Changing a nanobody against a Mycobacteriales Ig-like domain-containing protein

The target is an Ig-like domain-containing protein from Mycobacteriales: MRSLTKLAGAAFVGITAATMSIVGAGTASAVDYPAPVPVDPAAFLQGDVAYFSTGAANCSITPAGVVGCDLPGGEYLTQIPFAPVVYDVAIDVPWFPAHPTFGIGGPRGRAGSTPLGGSLSYGGATCYIGFKGSLNCSSMGHSFTVWTPYMTLS

The starting binder is a nanobody, numbered sequentially along its chain: QVQLQESGGGLVQTGGSLRLSCKASGRTSGTYAMAWSRQAPGKQREFVASIFWRGGFIYYSGSVKGRFTVSRDNAKETVYLQMNDLKPEDSAVYYCAALTPDGSRPPAETIAYWGRGTQVTVSS

Computed backbone of the complex, before any changes:
């Protein structure tokens, strides 16, 4: 992982503020990470569905903004006691959070799809590779983050 | 397809309790979760709680966690929502939903089959 250090000009006093913005400011060890570079969705299309892969996930995004991933190595859910392991995730219902489907409905992605190296926006959904290689997807007001071996849903 | 019937709504005082029921009938094959949602007048439908058939997962919205409990009785094909410490803000029509994948066009997406709803009114 590469860190970028941003000098906060005359705001040096603000470096220690507890409210360091989501975009962050800091010392050489605490840095703002550059936003993921937008990628062209056309490079990911198979028909009208965008497919991509990461080291941990094989994912799809439909034109309606439905996001789904297969998680073949499994991920522990951080929000449930004893961190149960799940093998898939979807965002497909606007009133319902990101959730596992336990394999019901078949695969959500295709193994060996085009690697995601930046920020992919399609159908109103966005997936990107973030800090330390996390996969972050949002759609319909919901999101998930895969940071192997953990996943956070919302 | 699957048919859902909610019951147990009504008028209750602040701090009171109600227990909602959702009886499922018809084809339930492929359903992976049952969920409760609610809709107050002029507001969007919002997620309340869910119970998954696999993994034993139970998930609550932040606004109801610690006050509401979802459970199921497989023999009766019924899901329950126990609502305690009710507040006026909980007043809404409560809907039960069966979450089922539609895989007719991969990748699958979730289809929700809805009940008719049951009114919950919490008075001051």
């Amino acid at each position: 992982m590469r860190s970028l250090t941003k000098l906060a000009g005359a705001a040096f006093v603000g470096i220690t503020a507890a409210t360091m913005s989501i975009v962050g400011a800091g010392t050489a060890s605490a840095v703002d990470y550059p936003a993921p570079v937008p990628v062209d969705p056309a490079a990911f299309l198979q028909g009208d569905v965008a497919y991509f892969s990461t080291g941990a996930a094989n994912c799809s995004i439909t034109p309606a903004g439905v996001v789904g991933c297969d998680l073949p190595g499994g991920e522990y859910l951080t929000q449930i006691p004893f961190a149960p392991v799940v093998y898939d995730v979807a965002i497909d219902v606007p009133w319902f959070p990101a959730h596992p489907t336990f394999g019901i409905g078949g695969p959500r992605g295709r193994a060996g799809s085009t690697p995601l190296g930046g920020s992919l926006s399609y159908g109103g959904a966005t997936c990107y590779i973030g800090f330390k290689g996390s996969l972050n997807c949002s759609s319909m007001g919901h999101s998930f983050t895969v940071w192997t071996p953990y996943m956070t849903l919302s | 397809q699957v048919q859902l019937q909610e019951s147990g709504g009504g008028l209750v005082q602040t701090g009171g309790s109600l227990r909602l029921s959702c009886k499922a009938s018809g084809r339930t094959s492929g359903t992976y979760a049952m969920a409760w949602s609610r809709q107050a007048p002029g507001k969007q439908r919002e997620f309340v709680a869910s119970i998954f058939w696999r993994g034993g997962f139970i998930y609550y919205s932040g606004s109801v966690k610690g006050r509401f409990t979802v459970s199921r009785d497989n023999a009766k094909e019924t899901v329950y929502l126990q609502m305690n410490d009710l507040k006026p803000e909980d007043s809404a029509v409560y809907y039960c939903a069966a979450l089922t994948p539609d895989g007719s066009r991969p990748p699958a997406e979730t289809i929700a089959y809805w009940g008719r709803g049951t009114q919950v009114t919490v008075s001051s």

All structures and shifts in binding described here are computational predictions, and none has been confirmed by measurement.

Step 1 changes two CDR2 residues of the binder, F to W at position 52 and F to Y at position 57. F52 lies against the target's F96, H99 and F102, and F57 against its L77, I80, P100 and F102. The pair is predicted to leave affinity about as it is, so the starting design remains the incumbent, the best design so far. W52 trades the target's F96 for P100, while Y57 reaches only its I80 and P84. This largely nonpolar patch seems able to accommodate different aromatic rings.

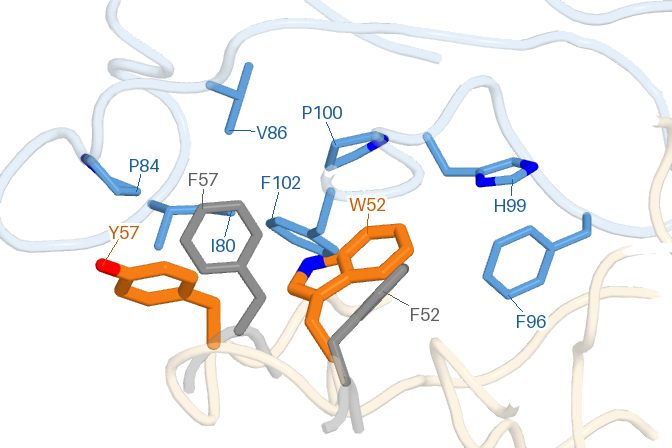
F to W at position 52 and F to Y at position 57 near the target's I80, F96, H99 and F102, with old side chains gray, new ones orange and target residues blue. Only one of the repeated predictions is pictured each time, with dashes for its possible hydrogen bonds; the text counts only contacts that most of the models share.

Step 2 changes Y to L at position 32 in CDR1, and L to I at position 99 and T to I at position 110 in CDR3. Y32 covers the target's H99, T101 and I104, L99 meets its W95 and F96, and T110 hydrogen-bonds to its D92. The model estimates diminished binding, and the changes are dropped. I99 keeps both partners, but L32 retains only the target's T101, and I110 rests on D92 and V93 without hydrogen bonds. Losing a broad ring and placing a hydrocarbon beside a carboxylate are both plausible costs.

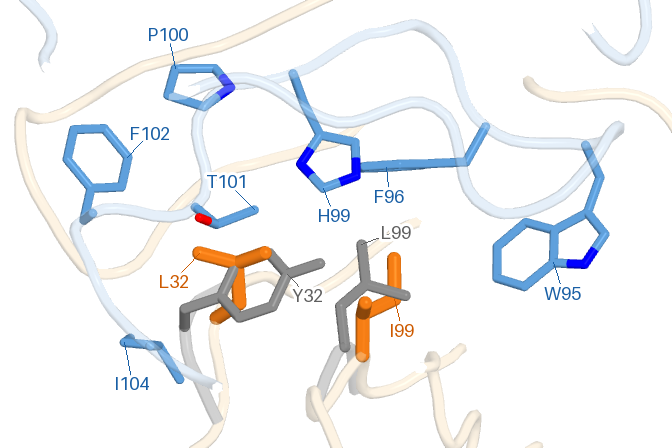
Y to L at position 32 and L to I at position 99, with the target's W95, F96, H99, T101 and I104.

Step 3 changes R to T at position 105, P to V at position 107 and A to Q at position 108, all in CDR3. The binder's R105 forms a salt bridge with the target's D48, and its P107 sits on the target's V49, S60 and T62. A108 touches the target's G105 and makes a backbone hydrogen bond to its R108. Built into the incumbent, these changes greatly loosen predicted binding and are discarded. T105 has no lasting partner, V107 keeps only the target's V49, and Q108 just grazes its V66. The loop probably suffers from losing several holds at once.

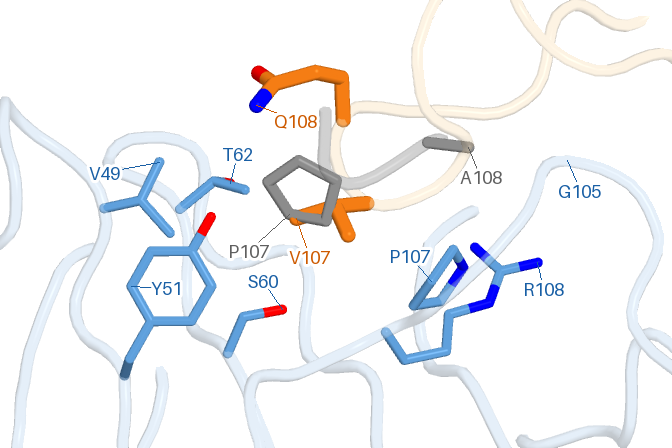
P to V at position 107 and A to Q at position 108, with the target's V49, S60, T62, G105 and R108.

Step 4 changes P to A at position 101 and A to D at position 108. The binder's P101 rests on the target's I104 and G105, and A108 meets the same glycine. Computed binding is likely far worse than that of the incumbent, which stays. No reliable bound arrangement emerges, so contacts cannot explain the result. Removing a proline may relax CDR3, and a charge may be poorly suited to such close packing.

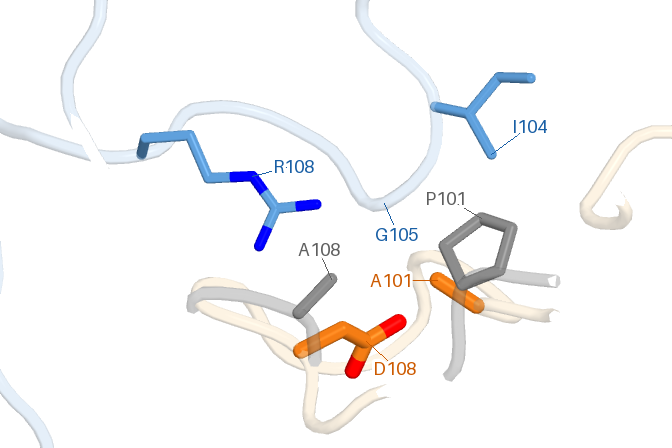
P to A at position 101 and A to D at position 108, with the target's I104, G105 and R108.

Step 5 changes Y to M at position 59 in CDR2 and P to F at position 107. Y59 touches the target's P97, and the binder's P107 covers its V49, S60 and T62. In silico, affinity is roughly on par with the incumbent, and neither change is kept. M59 adds the target's H99, while F107 gives up its V49. The target's G105 gains a backbone hydrogen bond with the binder's A108 but loses touch with the binder's P101. Gains and losses may simply cancel.

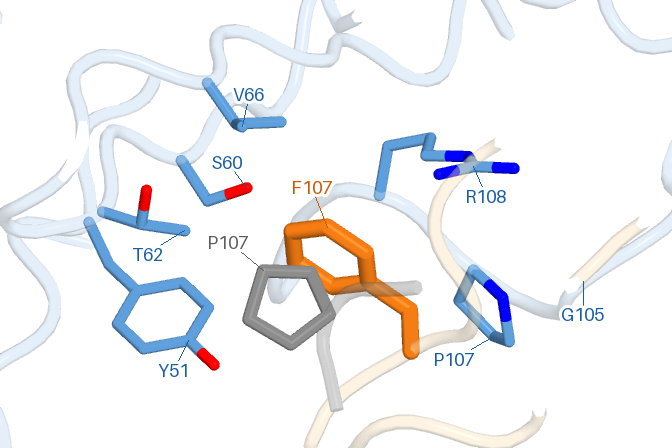
P to F at position 107, with the target's Y51, S60, T62 and V66.

Step 6 changes A to Y at position 35 in CDR1 and L to I at position 99. Both original residues touch the target's W95 and F96. The prediction is weaker affinity, so the incumbent stands. Y35 hydrogen-bonds to the target's W95 but leaves F96, and both I99 and the binder's A97 lose W95. A large ring in place of a methyl group may crowd the space that receives the tryptophan, at a cost that new hydrogen bonds do not repay.

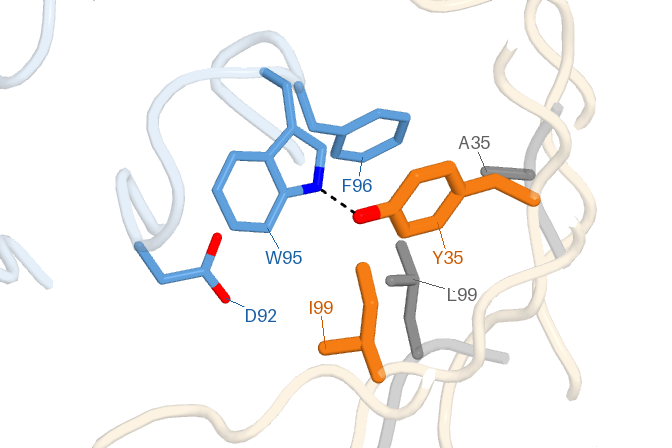
A to Y at position 35 and L to I at position 99, with the target's D92, W95 and F96.

Step 7 changes Y to E at position 59 and A to G at position 97 in CDR3. Y59 lies on the target's P97, and the binder's A97 on the target's W95. The model estimates reduced binding, and the pair is set aside. The nanobody shifts: E59 lies against the target's F96 and P97, G97 makes no stable contact, and the binder's framework residue F47 loses both F96 and P97. A charge on a nonpolar surface and a missing methyl group could each contribute.

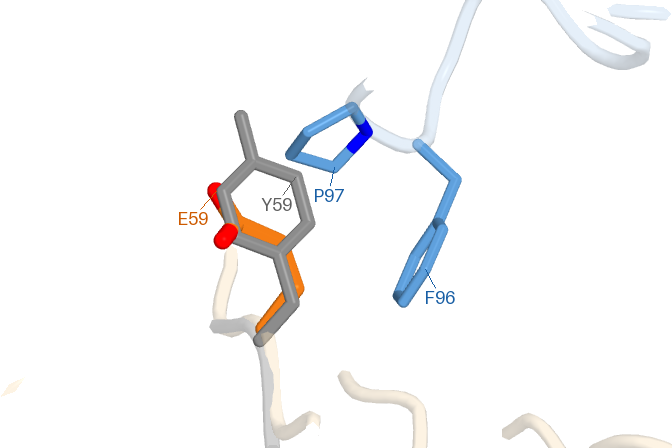
Y to E at position 59 beside the target's F96 and P97, with the old binder laid onto the new pose.

Step 8 changes Y to Q at position 32, R to L at position 54 in CDR2 and A to Q at position 108. Y32 spans the target's H99, T101 and I104, R54 hydrogen-bonds to the backbone of its F102, and A108 meets its G105 and R108. In the incumbent's setting, the three loosen predicted binding severely and are not retained. Q32 loses the target's H99, L54 touches F102 without the hydrogen bond, and Q108 keeps alanine's contacts. These modest losses may contribute, but they do not fully explain so large a fall.

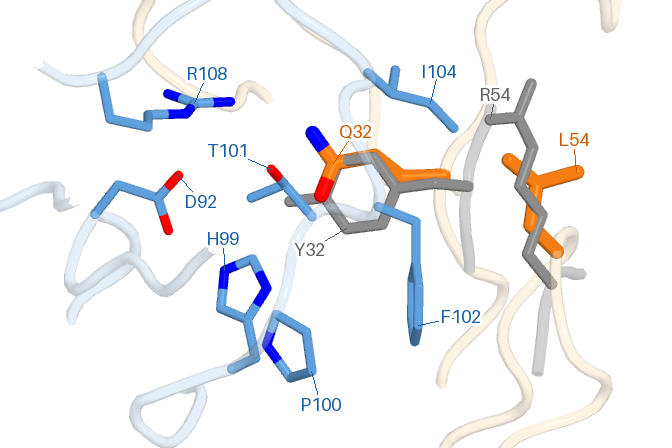
Y to Q at position 32 and R to L at position 54, with the target's H99, T101, F102 and I104.

Step 9 changes T to V at position 31 in CDR1, and A to P at position 108 and I to L at position 111 in CDR3. T31 only brushes the target's I104, A108 meets its G105 and R108, and I111 has no regular partner. Predicted binding is about equal to that of the incumbent, which is unchanged. P108 lies along the target's G105, G106 and R108 and keeps the backbone hydrogen bond, while V31 and L111 make no consistent contact. Proline appears to fit against this glycine-rich loop.

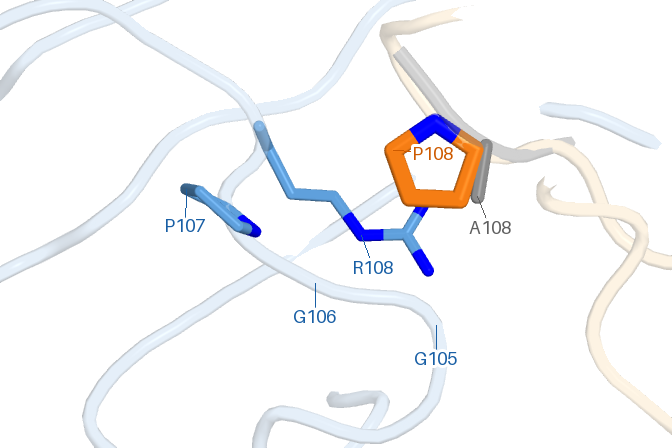
A to P at position 108, with the target's G105, G106, P107 and R108.

Step 10 changes P to M at position 101 and R to V at position 105. The proline touches the target's I104 and G105, and the arginine pairs with its D48. Modelled affinity declines relative to the incumbent, and both changes are dropped. The binder moves, with M101 adding the target's T101 and V105 finding no partner. The added contact apparently cannot offset the loss of the salt bridge, the proline's rigidity, or both.

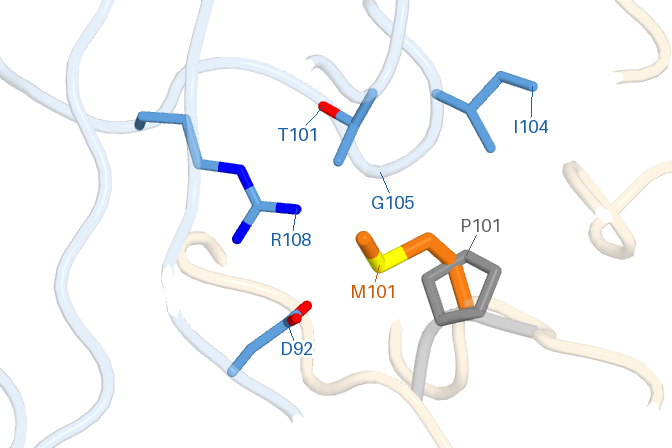
P to M at position 101 near the target's T101, I104 and G105, with the old binder laid onto the new pose.

Step 11 changes G to S at position 56 in CDR2 and P to F at position 107. G56 has no persistent contact, while the binder's P107 sits on the target's V49, S60 and T62. The pair is predicted to weaken affinity sharply and is discarded. S56 skims the target's P84, F107 touches only its Y51, and the salt bridge to its D48 disappears. Since F107 is tolerated alongside M59 in step 5, its effect may depend on its companions, or CDR2 may need the backbone freedom of glycine.

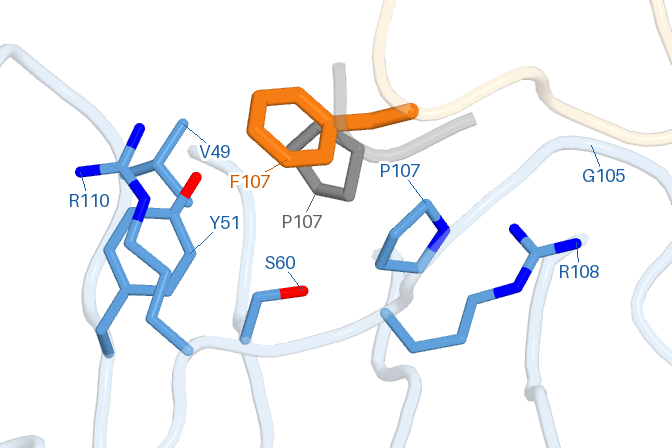
P to F at position 107, with the target's V49, Y51 and S60.

Step 12 changes F to Y at position 52 and T to F at position 110. F52 contacts the target's F96, H99 and F102, and T110 hydrogen-bonds to its D92 and touches V93. The model estimates poorer binding, so the incumbent holds. Y52 keeps all three partners, but the pose shifts, and F110 lies on the target's D92, T101 and R108 with no hydrogen bonds. Position 110 is the likelier culprit, since a phenyl ring cannot satisfy a carboxylate.

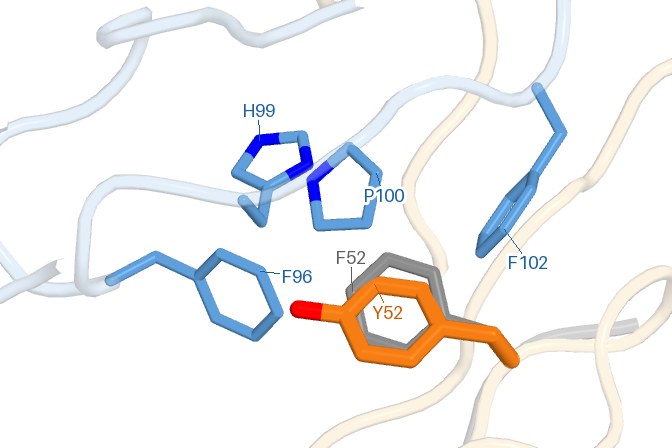
F to Y at position 52 among the target's F96, H99 and F102, with the old binder laid onto the new pose.

Step 13 changes I to T at position 58 in CDR2 and A to N at position 112 in CDR3. I58 makes no sustained contact, and A112 only just reaches the target's W95. Introduced into the incumbent, the changes tighten predicted binding, and this variant becomes the incumbent. N112 both rests on the target's W95 and hydrogen-bonds to it, while T58 grazes its I80. The binder's E109 gains a hydrogen bond to the target's T62, though T110 loses its backbone bond to D92. The asparagine plausibly helps by giving the tryptophan a polar partner without crowding it, although it is not tested alone.

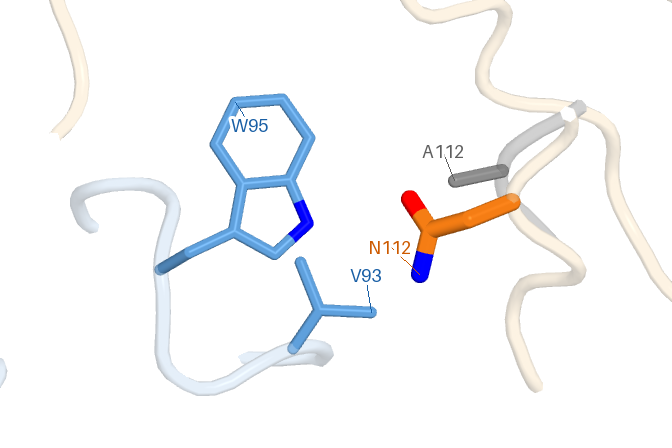
A to N at position 112, with the target's V93 and W95.

Step 14 changes Y to F at position 32 and A to P at position 108. Y32 now hydrogen-bonds to the target's D92 as well as covering H99, T101 and I104, and A108 still meets its G105 and R108. Computed binding is likely better than that of the incumbent, and both changes are carried forward. F32 keeps the target's H99 and T101, and P108 lines its G105, G106 and R108, though without the backbone hydrogen bond. The binder's T110 regains its backbone bond to D92, while E109 lets go of T62. The ring at 32 seems to matter more than its hydroxyl, and proline may stiffen CDR3, but P108 brings no clear gain in step 9, so neither change can take sole credit.

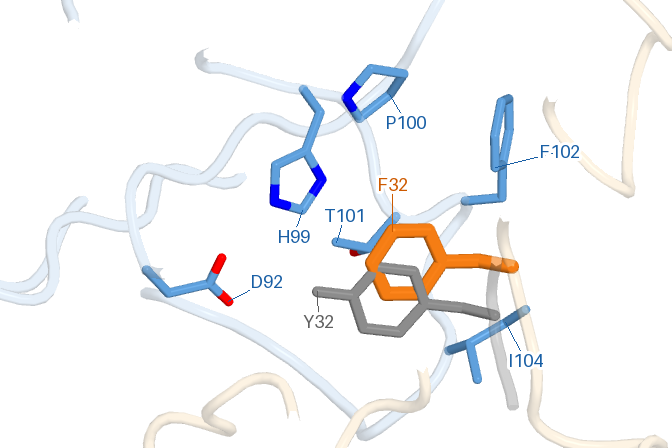
Y to F at position 32, with the target's D92, H99, T101 and I104.

Step 15 changes F to V at position 52 and T to N at position 110. F52 now touches the target's F96, H99, P100 and F102, and T110 holds its D92 and V93. In silico, affinity falls far below that of the incumbent, which is retained. V52 reaches only the target's F102, and N110 keeps one hydrogen bond to D92 but loses V93. The binder's framework residues S37 and F47 also part from the target's W95. Valine is probably too small for a space that F, W and Y all span.

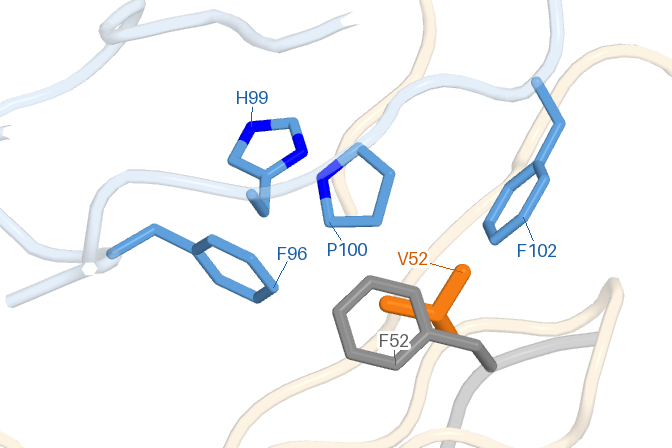
F to V at position 52, with the target's F96, H99, P100 and F102.

Step 16 changes G to S at position 30 in CDR1, and G to P at position 103 and P to N at position 106 in CDR3. The original residues lightly brush the target's I104, G105 and Y51, respectively. The set is predicted to improve affinity and becomes the incumbent. S30 still only grazes the target's I104, and neither P103 nor N106 makes a lasting contact. The contacts do not explain the gain, which may come from a better-organized loop.

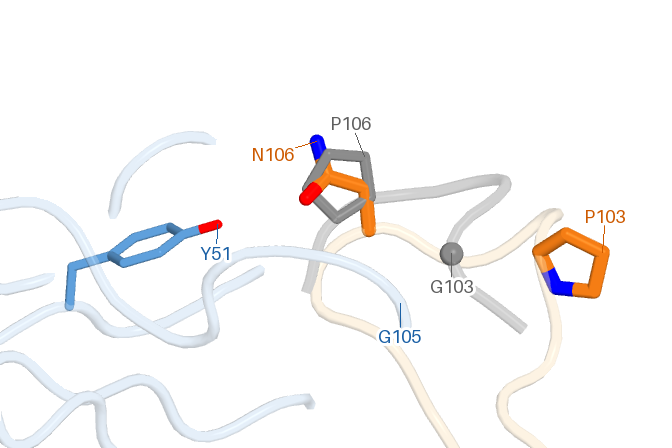
G to P at position 103 and P to N at position 106, with the target's Y51 and G105.

The best design overall combines the changes of steps 13, 14 and 16, and is predicted to bind far better than the start, with a confidently modelled interface: QVQLQESGGGLVQTGGSLRLSCKASGRTSSTFAMAWSRQAPGKQREFVASIFWRGGFTYYSGSVKGRFTVSRDNAKETVYLQMNDLKPEDSAVYYCAALTPDPSRNPPETINYWGRGTQVTVSS

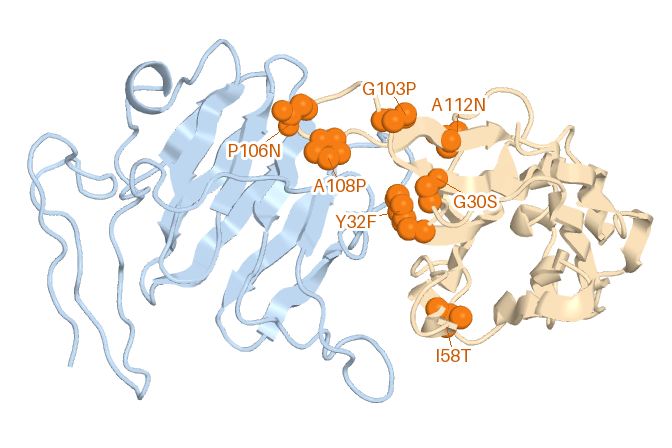
The final complex, with the target pale blue, the binder pale orange and the side chains that differ from the start as orange spheres.

The predictions favor a binder that encloses the target's W95 and F96. In the binder, small residues at positions 35, 37, 50 and 97 leave room for these rings, F47, L99 and W114 supply nonpolar surface, and N112 adds a hydrogen bond. Aromatic side chains at binder positions 32, 52, 57 and 59 suit the target surface formed by I80, P97, H99, T101 and F102. Along CDR3, the predictions favor prolines at positions 101, 107 and 108, against the target's V49, S60, T62 and glycine-rich loop, and threonine at position 110 to bond with the target's D92. Both variants that replace the binder's R105 fare worse, although its salt bridge is not among the final contacts.

Because the changes come in groups, the warnings are inferences. The predictions argue against bulk at binder position 35, loss of the ring at 32 or 52, acidic residues at 59 or 108, glutamine at 108, and nonpolar replacements for T110.